The target was a DUF4286 domain-containing protein from Bacteroidales.

Target sequence: MFIFAIEIAEKKNKKTPQMIVFNTTFHVDAALHEEFVDYMLEVFIPIATRSGLLTSPRLSRVFGEEGEEGYSYAMEFTAADLATLEQWNNEESNRVVTPLLEKFREKVAGFSTVMQTISY

Starting minibinder sequence: LAKPGQTPYETLQLYRPNLMRIYLEALRLVMESDSPKEKKYLKRKYRKEFEESLKEFKKWLKENPGLMSDKELKQYTKPMEKFFKN

Predicted complex (target, then binder):
């Protein structure tokens, strides 16, 4: 039996202005990576930010494991808070994710990370 | 959660955003709470909802092969599962 080390958050989370970073890392087949980048810049980003709920788009190439076929890209957005990201997820995400998956099918795979900025 | 007449990709985008919704809602409520007992209750409640939604999604994916692999699903849910295990 293995016991995971659990870090208990004992501090109260006091409200301070914080931004949320929503990142999705995509792995894309090498044959399609240029088409993927063009699509992200010309179609995905404009639609994803149209409502104003997500801002500050940044598309980055991720250097990853050697010998891995294909390319990895990080698509970052900023939301004002978790409630705003939740709203975007509920009301807008299908508008961008469904067409992306239909266009690239299993040639693109992605996972998302939700992060909170540290003010200083 | 699947509805008659939807394409496989439309149905996929009912399940994936729903898992994210459950996670984001739980994360927000836990972060907003001042009570360790309430945080524990919220995590347990939303973990149950998350696991039920994930079970239904896995069943649907087995019936609709080629849309999302087990590896892709595990990668997608990993941060959510880690949150709910704590």
């Amino acid at each position: 039996m293995f016991i995971f080390a659990i870090e208990i958050a004992e501090k109260k989370n006091k409200k301070t202005p914080q931004m949320i970073v929503f990142n999705t890392t995509f792995h894309v087949d090498a044959a399609l990576h240029e088409e993927f980048v063009d699509y992200m810049l010309e179609v995905f980003i404009p639609i994803a930010t149209r409502s104003g709920l997500l801002t500050s788009p940044r598309l980055s190439r991720v250097f990853g494991e050697e010998g891995e076929e294909g390319y990895s890209y990080a698509m970052e957005f900023t939301a004002a808070d978790l409630a705003t990201l939740e709203q975007w997820n509920n009301e807008e995400s299908n508008r961008v994710v469904t067409p992306l998956l239909e266009k690239f099918r299993e040639k693109v795979a992605g996972f998302s990370t939700v992060m909170q900025t540290i003010s200083y | 959660l699947a509805k008659p007449g939807q394409t496989p990709y439309e149905t996929l985008q009912l399940y994936r955003p729903n898992l994210m919704r459950i996670y984001l809602e739980a994360l927000r409520l836990v972060m907003e709470s001042d009570s360790p007992k309430e945080k524990k209750y919220l995590k347990r409640k939303y973990r149950k909802e998350f696991e039920e939604s994930l079970k239904e999604f896995k069943k649907w994916l087995k019936e609709n092969p080629g849309l999302m692999s087990d590896k892709e699903l595990k990668q997608y849910t990993k941060p959510m599962e880690k949150f709910f295990k704590n």

All structures and changes in binding described here were predicted by computation, and none was measured.

Consider glutamine in place of binder Pro79, which was predicted to improve binding greatly. Proline, in the binder's third helix, had only grazed target Ser112, whereas glutamine packed against Thr113 and hydrogen-bonded to the backbone of Val114. Its long, flexible amide side chain probably let it reach a polar group on this target strand. Binder Gln13 also gained contact with target Leu101. This variant became the parent.

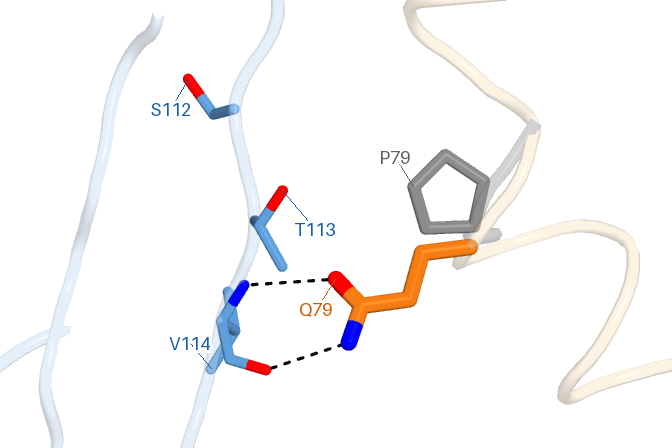
Glutamine in place of binder Pro79 near target Ser112, Thr113 and Val114, with the old side chain gray, the new one orange and target residues blue. In every panel, a dashed line is a polar contact in that particular model; a bond that most other predictions lack is treated as absent in the text.

For the variant with histidine in place of Gln79, binding was expected to be weaker than the parent's. Histidine only brushed target Ser112 and Thr113, and both the hydrogen bond to Val114 and binder Tyr23's packing on that residue disappeared. The rigid ring apparently could not reproduce glutamine's geometry, and Gln79 was retained.

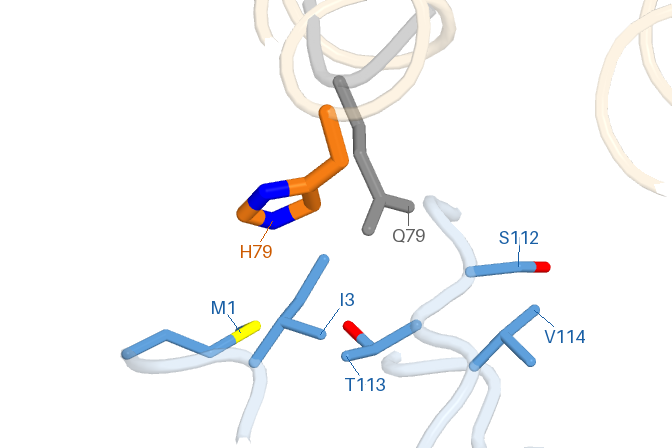
Histidine in place of binder Gln79, with target Ser112, Thr113 and Val114.

Predicted binding with arginine in place of Glu25, in the binder's first helix, was about the same. Glutamate had sat near the like-charged target Glu86, while arginine packed against it and formed a salt bridge. The better charge pairing brought no clear benefit, perhaps because binder Arg28 already paired with Glu86. The parent was unchanged.

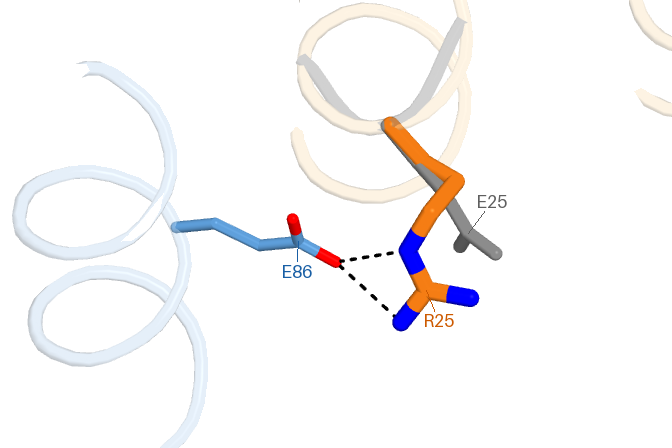
Arginine in place of binder Glu25, with target Glu86.

The form with glycine in place of Glu25 was modelled to grip the target about as tightly as the parent. Glycine removed the like charge and made almost no contact with target Glu86, suggesting that this side chain mattered little. The mutation was not kept.

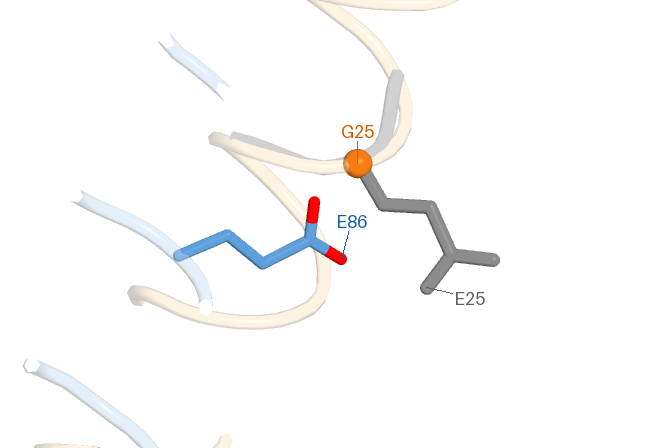
Glycine in place of binder Glu25, with target Glu86.

Glutamine in place of Arg16, together with glutamate in place of Gln79, tended to worsen predicted binding. Position 16, in the first helix, was marginal before and after, but Glu79 lost all steady contact with the target, while binder Leu24 gained packing on target Asn89. Glutamate lacks the amide that can donate a hydrogen bond to a backbone carbonyl, a plausible explanation, although the two mutations were not separated. Both were discarded.

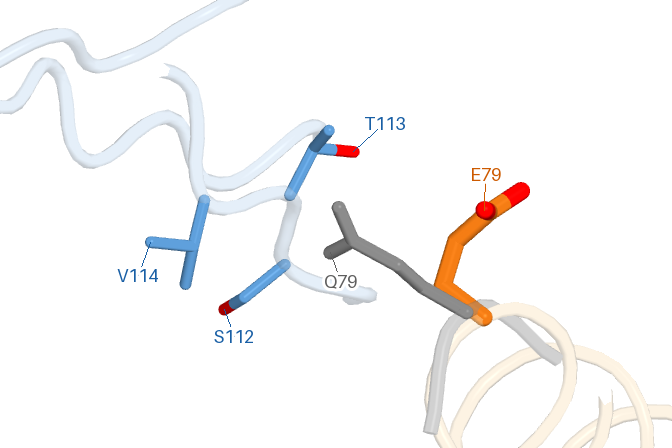
Glutamate in place of binder Gln79, with target Ser112, Thr113 and Val114.

With phenylalanine in place of Tyr9 and tyrosine in place of Arg16, the expected binding was far weaker than the parent's. Phe9, early in the first helix, still packed on target Leu101 and Glu102 and added Arg105, while Tyr16 only skimmed Ser112. Binder Gln13 exchanged its hydrogen bonds to target Asn94 for one to Thr98. That rearrangement may have been costly, but neither mutation could be singled out, and neither was kept.

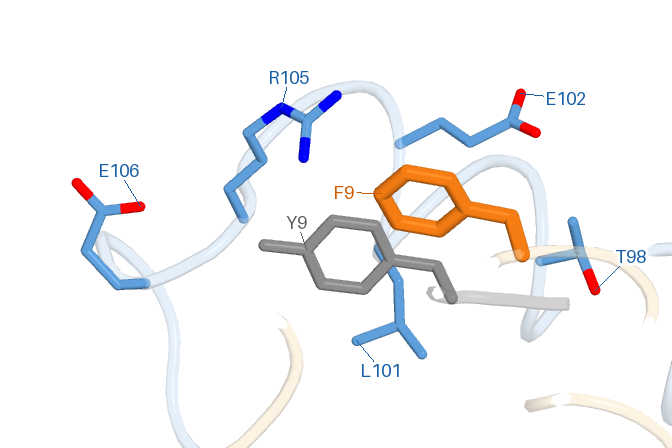
Phenylalanine in place of binder Tyr9, with target Leu101, Glu102 and Arg105.

Computed binding with threonine in place of Arg21 was far weaker. Arginine, midway along the first helix, had packed on target Asn90, whereas threonine hydrogen-bonded to Asn89 and Asn90. The new bonds did not explain the decline, although a short, branched side chain may have covered this surface less well and suited the helix poorly. Arg21 stayed.

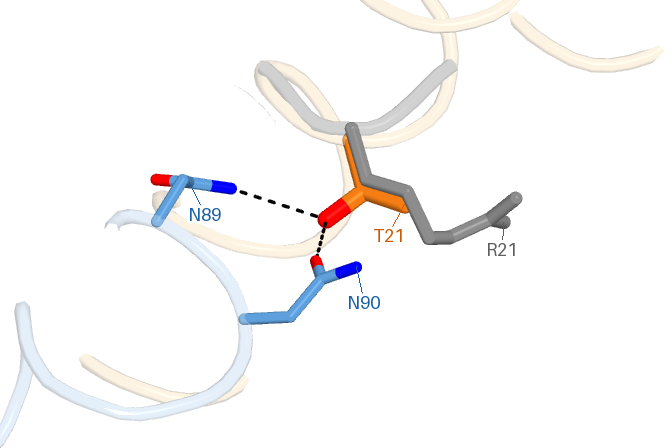
Threonine in place of binder Arg21, with target Asn89 and Asn90.

The form with histidine in place of Glu25 was predicted to hold the target about as firmly as the parent. Histidine replaced the like-charge pairing with packing and a hydrogen bond to target Glu86. As with arginine, a favorable-looking contact here made little difference, and it was not adopted.

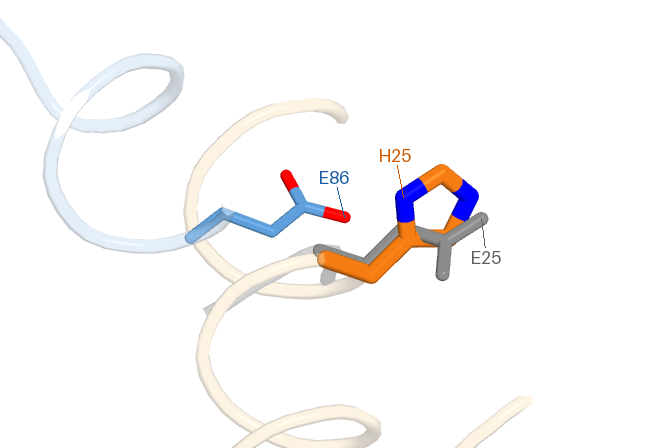
Histidine in place of binder Glu25, with target Glu86.

Consider histidine in place of Gln13, which worsened modelled binding. Glutamine, in the first helix, had made two hydrogen bonds with target Asn94 and packed on Val97, Thr98 and Leu101. Histidine kept the bond involving backbone and added one to Thr98, but lost the other Asn94 bond and the Leu101 contact. Binder Tyr9 also lost its packing on target Glu102. The flexible amide seemed to fit this target helix better and was retained.

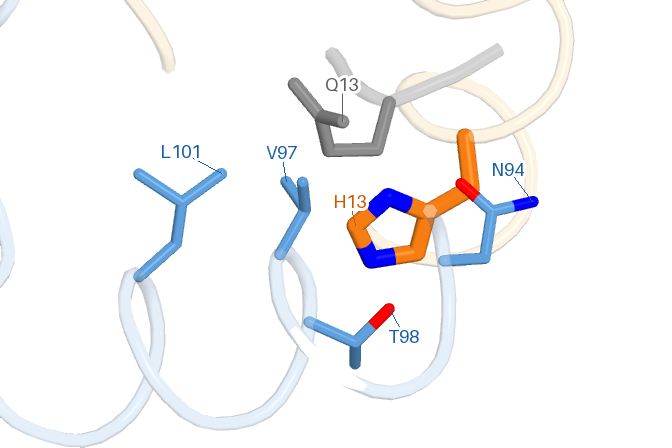
Histidine in place of binder Gln13, with target Asn94, Val97, Thr98 and Leu101.

For the variant with tyrosine in place of Arg21, binding was expected to fall below the parent's. Tyrosine kept the packing on target Asn90 and added Glu86, so lost contacts were not the explanation. Both tyrosine and threonine removed a positive charge near acidic Glu86, which may have contributed. Arg21 again stayed.

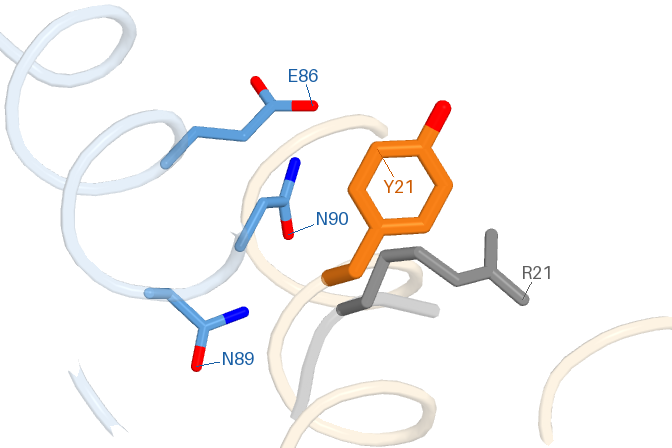
Tyrosine in place of binder Arg21, with target Glu86, Asn89 and Asn90.

Predicted binding with asparagine in place of Leu14 and lysine in place of Glu25 was stronger. Leucine, in the first helix, had made no steady target contact, while asparagine lightly touched target Asn94. Lysine removed the like charge beside target Glu86 but scarcely contacted it. The earlier neutral results at position 25 hinted at a role for Asn14, but neither mutation was tested alone, and such faint contacts explained little. Both were carried into the new parent.

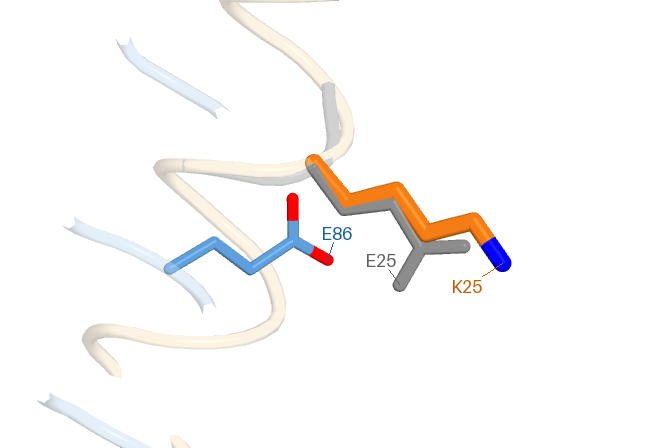
Lysine in place of binder Glu25, with target Glu86.

The form with proline in place of Gln79 was computed to grip the target far less tightly. This reversion removed the packing on target Thr113 and the hydrogen bond to Val114, leaving a glancing contact with Ser112. It confirmed glutamine's value in the current parent, which was kept.

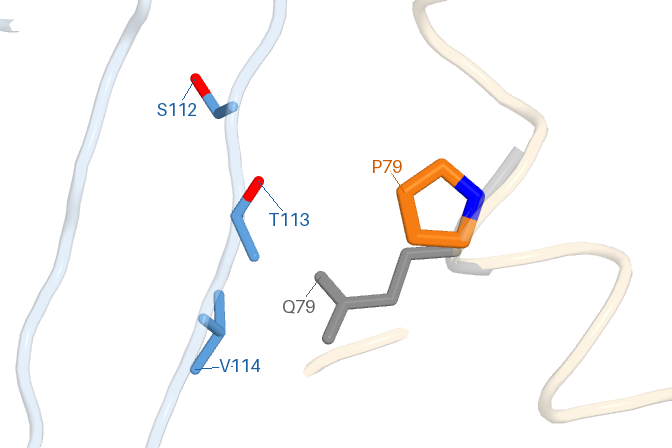
Proline in place of binder Gln79, with target Ser112, Thr113 and Val114.

Valine in place of Gln75, in the third helix, greatly worsened predicted binding. Both residues packed on target Phe111, so the contacts did not account for the result. Valine's branched side chain is poorly suited to helices and might have disturbed the segment carrying Gln79. The mutation was discarded.

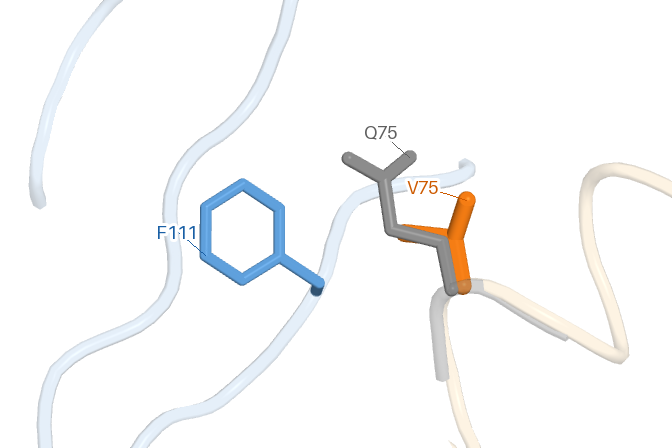
Valine in place of binder Gln75, with target Phe111.

With tryptophan in place of Tyr23 and glutamate in place of Gln75, expected binding was on par with the parent's. Trp23, in the first helix, preserved the packing on target Val114, Glu75 preserved that on Phe111, and binder Met20 gained contact with target Phe22. Both mutations conserved the general character of the side chain, aromatic in one case and long and polar in the other, although offsetting effects could not be excluded. Neither was adopted.

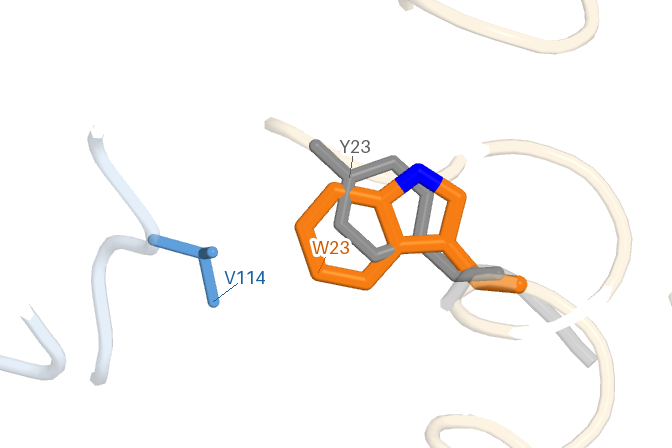
Tryptophan in place of binder Tyr23, with target Val114.

Modelled binding with asparagine in place of Gln79 was weaker. Asparagine offered the same amide on a side chain one carbon shorter, yet it only grazed target Ser112 and Thr113 and made no bond to Val114. Reach therefore appeared to matter as well as chemistry, and Gln79 remained.

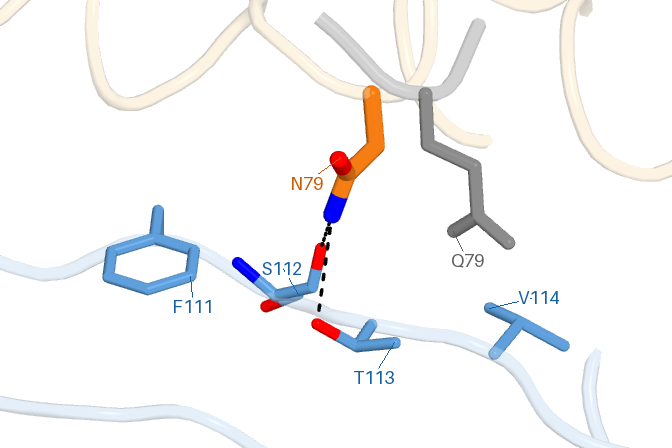
Asparagine in place of binder Gln79, with target Ser112, Thr113 and Val114.

The form with alanine in place of Pro17 was predicted to grip the target more tightly. Both residues made a backbone hydrogen bond with target Asn89, but the surrounding contacts shifted. Binder Leu12 took over from Gln13 in packing on target Leu101, and Asn14 gained a hydrogen bond to target Asn94. Gln13 traded its backbone bond with Asn94 for packing, and binder Gln75 lost contact with target Phe111. Proline distorts helices, so alanine probably let the first helix settle differently against the target. The mutation was kept.

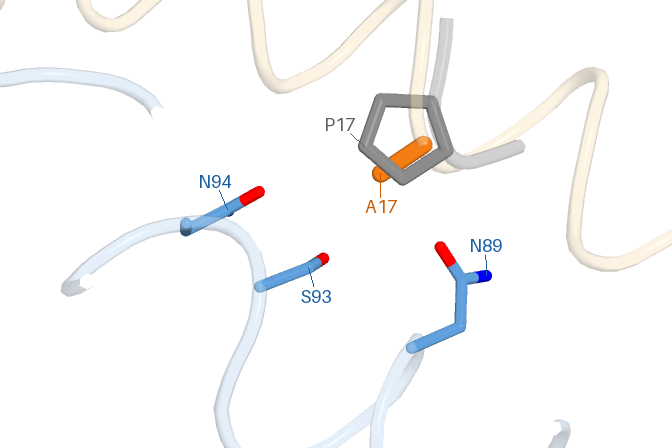
Alanine in place of binder Pro17, with target Asn89, Ser93 and Asn94.

This variant was the best overall. It carried Asn14, Ala17, Lys25 and Gln79, had a confidently modelled interface, and was predicted to bind far better than the starting design.

Final sequence: LAKPGQTPYETLQNYRANLMRIYLKALRLVMESDSPKEKKYLKRKYRKEFEESLKEFKKWLKENPGLMSDKELKQYTKQMEKFFKN

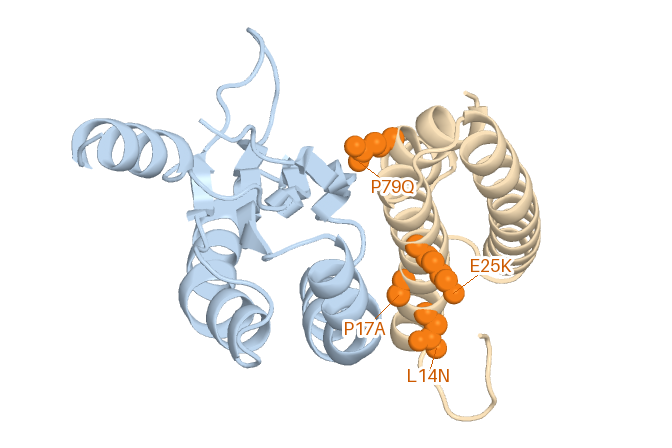
The final complex, with the target pale blue, the binder pale orange and side chains that differ from the start shown as orange spheres.

The predictions favored a binder whose first helix lay along the target's helical surface from Leu82 to Arg105, while its third helix met the strand around Thr113 and Val114. The clearest requirement was glutamine at binder position 79, apparently for an amide long enough to reach the Val114 backbone. Along the first helix, the preferred residues were glutamine at 13 against target Asn94 and Val97, helix-friendly alanine at 17 beside Asn89, and arginine at 21 against Asn90. Asparagine at 14, which bonded to Asn94, was favored only as part of a pair with Lys25, and position 25 otherwise tolerated varied side chains.

In the final model, binder Tyr9 and Leu12 covered target Leu101, while Tyr23, Leu24 and Leu27 covered the hydrophobic Val114, Leu85 and Leu82, and Arg28 paired with Glu86, although none of these was mutated alone. The predictions disfavored proline at 17 or 79, histidine or asparagine at 79, histidine at 13, threonine or tyrosine at 21, and valine at 75. An added hydrogen bond or salt bridge did not by itself ensure better predicted binding.